Target, a bacterial glycosyltransferase subfamily 4-like N-terminal domain-containing protein: MTRMKIILATPLYPPDIAQPAAYIKELARRLSHSHTVTVIAYARAPEEVSGVTILTISKRKPILFRLFLYTKMLWHAVKTTDVLLTENGASVALPAIIVSLFLRKPLVLHLGDMPAHTRDRHRFVYKIIEQWVCRRAHTIITDMPHDKPEILPFTAVDTAKTARYEASWNAHLALLNSAFQRYATPH

Starting minibinder: GERDFLLDIYEAIQERYRELRRRNDGRDPSPEERERFFRWLRRELRRAYRRGYLDDDDFRRLMRYARAFRRGDDDALFLAMSYLYELAEQA

Modelled complex:
Amino acid sequence: MTRMKIILATPLYPPDIAQPAAYIKELARRLSHSHTVTVIAYARAPEEVSGVTILTISKRKPILFRLFLYTKMLWHAVKTTDVLLTENGASVALPAIIVSLFLRKPLVLHLGDMPAHTRDRHRFVYKIIEQWVCRRAHTIITDMPHDKPEILPFTAVDTAKTARYEASWNAHLALLNSAFQRYATPH
Amino acid sequence: GERDFLLDIYEAIQERYRELRRRNDGRDPSPEERERFFRWLRRELRRAYRRGYLDDDDFRRLMRYARAFRRGDDDALFLAMSYLYELAEQA
């Protein structure tokens, strides 16, 4: 398996407890065994993971300023990276679209089913951004039906069953690493 | 404004939940502790609703999650937090 540099772009990261914070930390921890991993998040006092670089900016900065800072950090990290994985959410998906498009890097999207994104017809700008990131992503991680040709199913794991938890993560990583290897076989 | 108000609720939920779990050494909180948490959360959600930061559908959904947390469903609280964060991001 080819060792790669991977950037994880997330709006939330522990000590945040809301999704997708726990997923991203666990993914980073597991990927760091085989890859070089950097997380870029909107967080304060991020929880450490051995062997993982974590870069942060404040959630409280004005919107244009924090989008600029995030895009700048993402640009510098991604220009030397092999794969960019982004969470769904305009604050990271929009920077991820911009950076992956201009730097011509593979984009993986984790598309969680967030209740708020289905409730407001008048917030079409955020729906447009979600549609754009879905179109630009080479691979989408989701538990929902989607017309994208490359879907990696993954759902919230049963935390009450430790063996199932490990098996679910191992299966997820195997599929994800297989997708990464397809990106790594260029000409 | 609206964004900061919603983020304040989001962060307060997070801090109170972490303290709740810390006091219990990771064990499940008591029904009394969940009821006190619920009453605080309902008050904060009502404040956001009265200010117009939550429409009727948002308020009903968040209250449904809060009641599920009172009944012992911590995942419902995490969904409520995700929902609040998305509202704040769109504000």

The binder's first and fourth helices face a site made mostly of target loops, including Pro11 to Gln19, Lys59 to Lys61, and Asp113 to His122. All structures and outcomes here are computed, so even plausible effects on binding remain unmeasured predictions.

## Design 1: Q14N

Binder Gln14 lies against target Asp16 and Ile17 and hydrogen-bonds to the Ile17 backbone. What does a shorter amide do?

The predicted effect is positive. Asn14 bonds to the backbones of both Pro15 and Ile17, suggesting that its reach suits this loop. Q14N enters the parent sequence, the running best on which later edits are made.

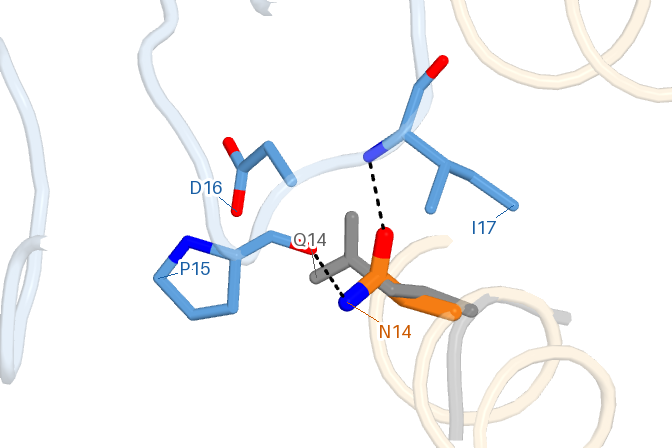
Q14N beside target Pro15, Asp16 and Ile17, with the old side chain gray, the new one orange and target residues blue. In every panel, a dashed line is a polar contact in that particular model; the text follows the consensus of the predictions, so the two can differ.

## Design 2: L87I

Binder Leu87, in helix 4, rests against target His117. Does moving its branch point matter?

The rank is essentially unchanged. Ile87 only grazes target Arg123, so leucine's contact seems dispensable. The parent sequence stays.

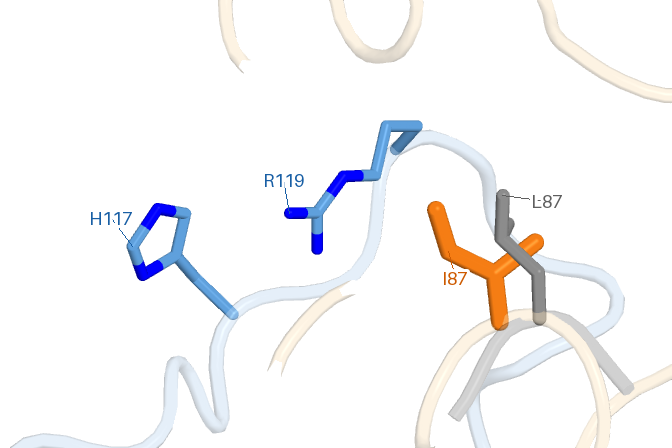
L87I with target His117 and Arg119.

## Design 3: E89K

Binder Glu89 forms a salt bridge with target Arg66. What follows from reversing its charge?

This design ranks lower. Lys89 still touches Arg66 and hydrogen-bonds to target Ser91, but replacing an attractive pair with like charges is probably costly.

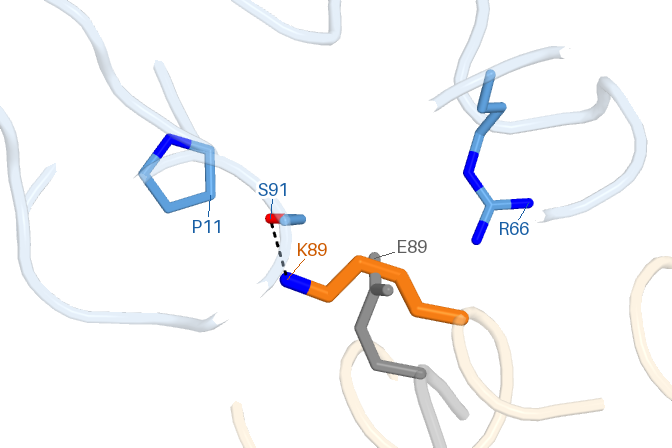
E89K with target Pro11, Arg66 and Ser91.

## Design 4: S82A

Binder Ser82 hydrogen-bonds to the backbone of target Gln19. What happens without its hydroxyl?

The predicted effect is negative. Ala82 merely brushes target Ala18 and Gln19, and the missing bond is the likely cause.

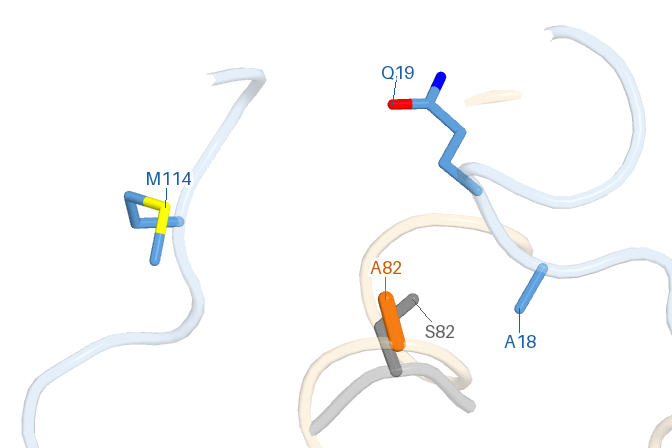
S82A with target Ala18, Gln19 and Met114.

## Design 5: D58E and L87I

Binder Asp58, in helix 3, and Leu87 both touch target His117. How does a longer acid fare together with isoleucine?

The pair ranks higher, and both edits join the parent sequence. Glu58 hydrogen-bonds to His117 and forms a salt bridge with target Arg119, while Ile87 makes only faint contact. Since L87I alone was neutral, glutamate's reach probably explains the gain, although D58E is never tested alone.

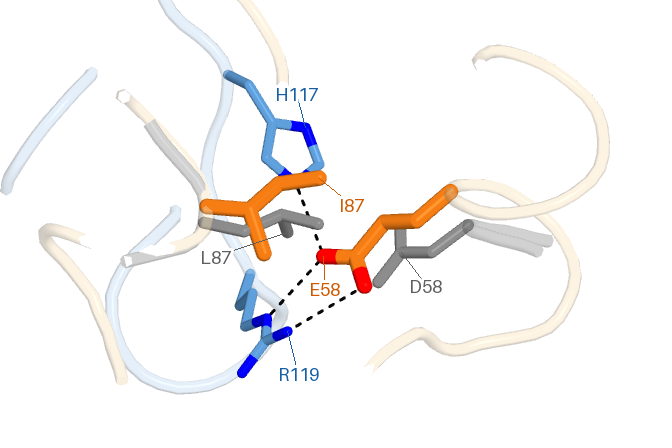
D58E and L87I with target His117 and Arg119.

## Design 6: R21K

Binder Arg21, in helix 1, has no lasting contact with the target. Does the choice of base matter?

The predicted effect is neutral, and the edit is not kept. Lys21 preserves the charge and likewise makes no steady contact.

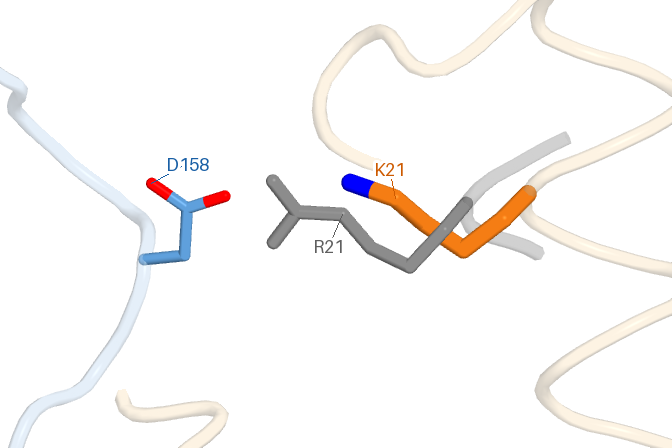
R21K with target Asp158.

## Design 7: F78W

Binder Phe78, in helix 4, sits against target Ile17. What does a larger ring do?

The design ranks far lower. No reliable bound arrangement emerges, so new contacts cannot be read. The indole may be too bulky for the space beside Ile17.

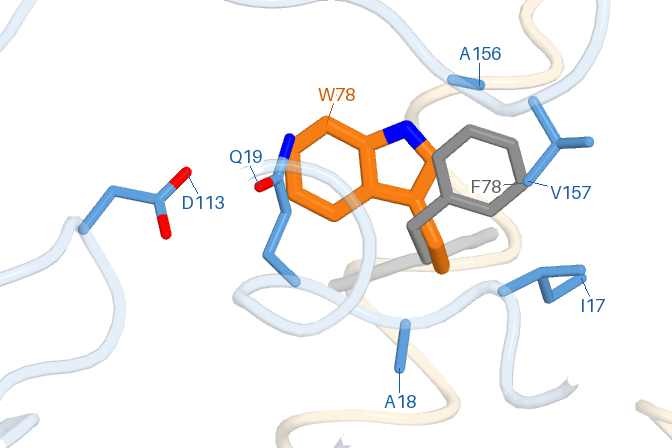
F78W with target Ile17, Ala18, Gln19, Asp113, Ala156 and Val157.

## Design 8: Y85S

Binder Tyr85 leans on target Leu12 and Lys59. How does a small polar residue compare?

It ranks lower. Ser85 scarcely reaches Leu12, presumably leaving bare the nonpolar surface that the ring covered.

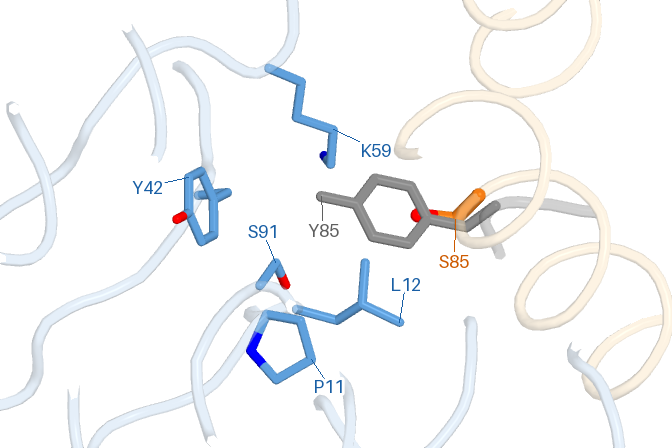
Y85S with target Pro11, Leu12, Tyr42, Lys59 and Ser91.

## Design 9: E89Q

Binder Glu89 still pairs with target Arg66. What if a neutral amide of similar shape takes its place?

The predicted effect is negative. Gln89 hydrogen-bonds to Arg66 but cannot form a salt bridge. Taken with E89K, this suggests that the negative charge itself matters.

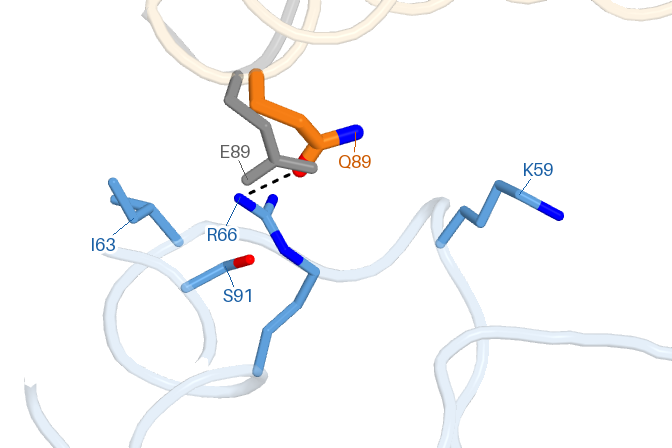
E89Q with target Lys59, Ile63, Arg66 and Ser91.

## Design 10: Q90N

Binder Gln90 bonds to the backbones of target His117 and Arg119 and nestles among Thr118, His122 and Tyr126. What does shortening this amide do?

The result ranks lower. Asn90 only skims target Arg121 and His122, apparently too short for those backbone bonds. The same swap that helped at position 14 thus has the opposite effect here.

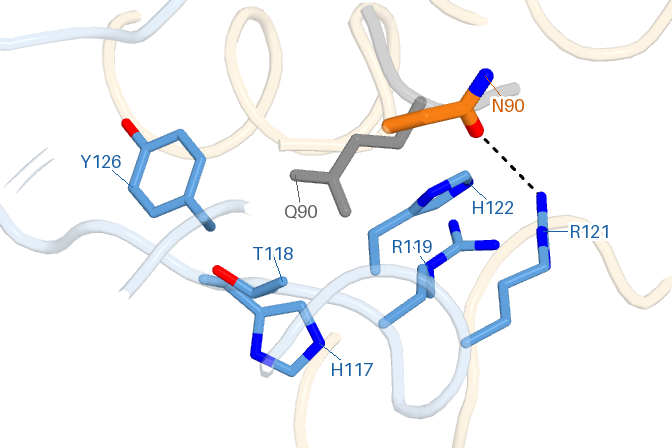
Q90N with target His117, Thr118, Arg119, Arg121, His122 and Tyr126.

## Design 11: N14R

Binder Asn14 bonds to the backbones of target Pro15 and Ile17 and touches Asp16. How does a long, positive side chain fare here?

The predicted effect is strongly negative, and the binder's placement becomes uncertain. Despite the nearby acid, arginine probably cannot fit a spot where asparagine outranks even glutamine.

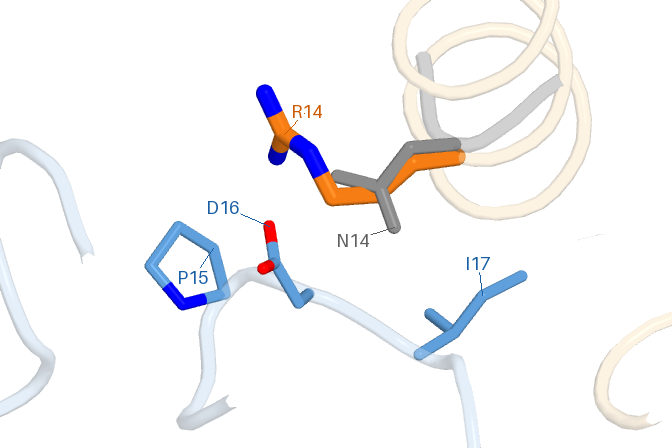
N14R laid onto the parent sequence's pose, with target Pro15, Asp16 and Ile17.

## Design 12: I9A

Binder Ile9, in helix 1, makes no steady target contact. What comes of trimming it to alanine?

This design ranks far higher and becomes the parent sequence. Ala9 also stays clear of the target, though binder Leu77 now meets target Ile17. The contacts do not explain so large a gain; alanine may favor the helix or let the binder's helices settle differently.

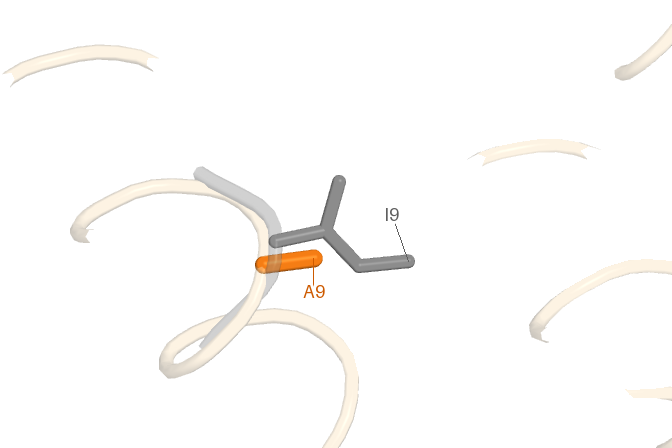
I9A, with no target residue close enough to draw.

## Design 13: Y10H

Binder Tyr10 hydrogen-bonds to target Asp16 and lies against both Asp16 and Ala18. What does a smaller ring do?

The predicted effect is strongly negative. His10 still touches Asp16 but loses the hydrogen bond and the Ala18 contact, and binder Asn14 loses its bond to target Pro15. Tyrosine's length and hydroxyl likely help seat this whole loop.

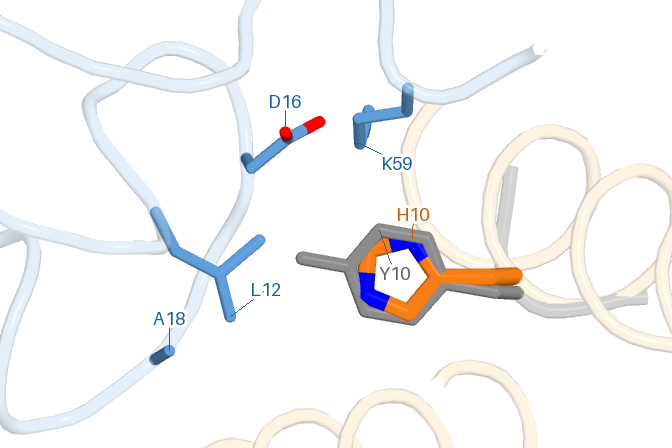
Y10H with target Leu12, Asp16, Ala18 and Lys59.

## Design 14: E2K and L79D

Binder Glu2 forms a salt bridge with target Arg119, and binder Leu79 touches target Asp113. What happens when one turns basic and the other acidic?

Together they rank lower. Lys2 has no steady partner, and Asp79 only grazes target Gln19. The lost bridge or an acid placed near Asp113 could be responsible; the two cannot be separated.

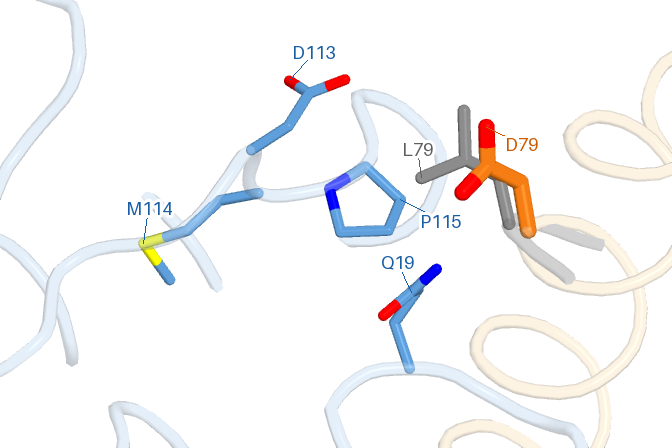
L79D with target Gln19, Asp113, Met114 and Pro115.

## Design 15: E15D

Binder Glu15, in helix 1, has no regular target partner. Does a shorter acid change anything?

The rank holds about level, so the parent sequence stays. Asp15 gains a salt bridge with target Arg44, but an exposed ion pair may add little in competition with water.

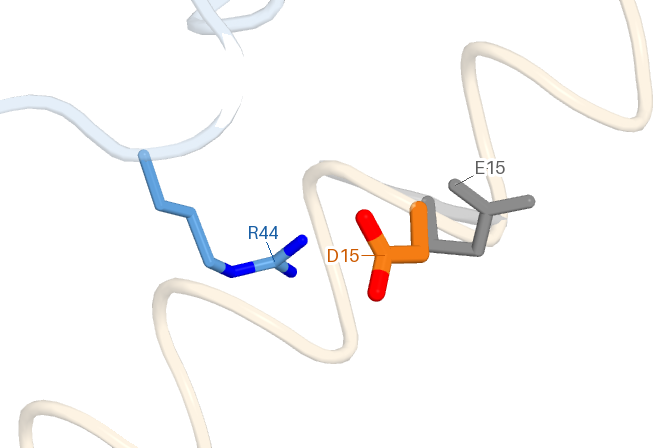
E15D with target Arg44.

## Design 16: Y65V and E86V

Binder Tyr65, in helix 3, brushes target Pro115, while binder Glu86 rests against target Met114. How do valines fare at these positions?

The predicted effect is negative. Val65 loses touch with the target, while Val86 contacts Met114, Pro115, His117 and Thr118, and binder Glu58 lets go of His117. That loss, or valine's poor fit to helices, may outweigh the added packing, but neither edit can be singled out.

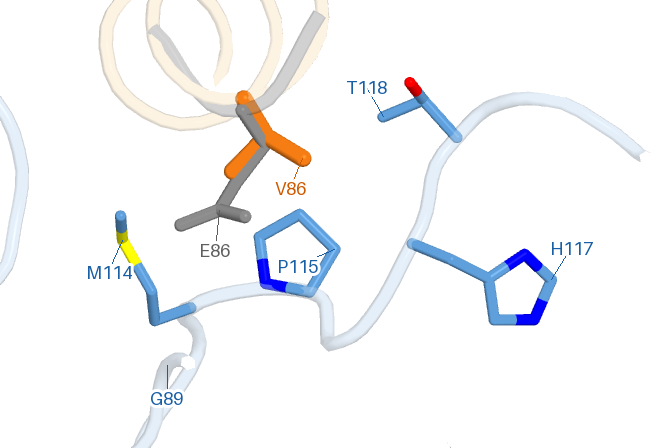
E86V with target Gly89, Met114, Pro115, His117 and Thr118.

## Design 17: E86Q

Binder Glu86 again starts against target Met114. What does removing just its charge do?

The design ranks about the same and is not kept. Gln86 hydrogen-bonds to the backbones of target Pro115 and His117 without evident benefit, and the charge here appears optional.

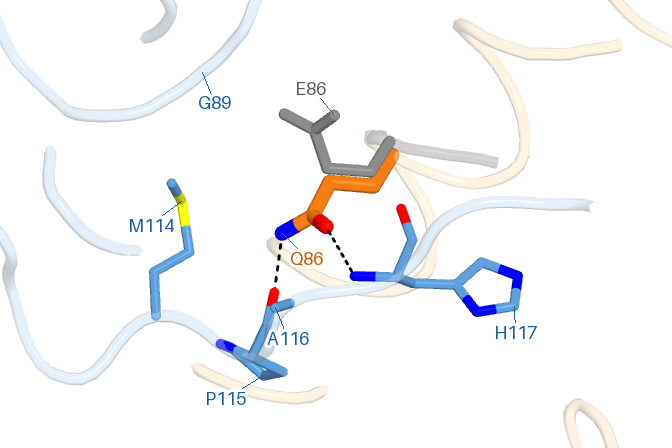
E86Q with target Gly89, Met114, Pro115, Ala116 and His117.

## What the predictions favor

Design 12 is the best overall. It carries I9A, Q14N, D58E and L87I, ranks far higher than the start and has a confidently predicted interface.

Its sequence: GERDFLLDAYEAINERYRELRRRNDGRDPSPEERERFFRWLRRELRRAYRRGYLDDDEFRRLMRYARAFRRGDDDALFLAMSYLYEIAEQA

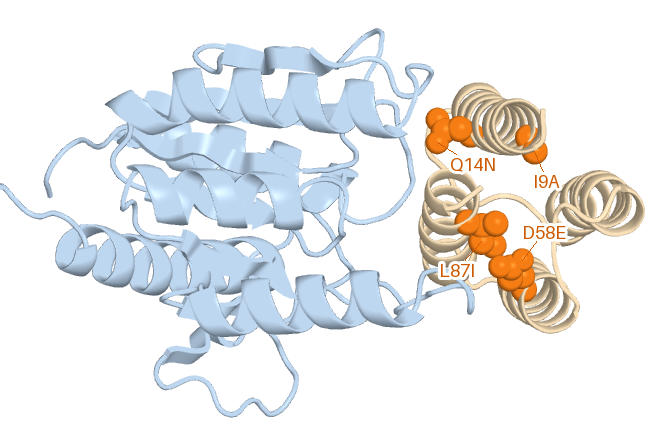
The final complex, with the target pale blue, the binder pale orange and side chains that differ from the start as orange spheres.

Around the target's Pro15 to Gln19 loop, the predictions favor a close fit from the binder: Tyr10 bonding to Asp16, a short amide at 14 and a hydroxyl at 82 bonding to backbone, and Phe78 against Ile17. Nearby, binder Tyr85 supplies a broad ring for target Leu12 and Lys59.

The target's basic residues appear to suit acids. Binder Glu89 pairs with Arg66, and Glu58 reaches Arg119 and His117. Binder Asp4, Asp8 and Glu11 also pair with target Arg60, though their importance is untested. Binder position 90 favors glutamine's reach to the His117 and Arg119 backbones, and position 9, off the interface, favors alanine over isoleucine.

The predictions argue most strongly against extra bulk at binder positions 14 and 78 and histidine at 10, and also against trimming 82, 85 or 90 or losing the charge at 89. Conservative edits at 15, 21, 86 and 87 make little predicted difference, even when they add a contact.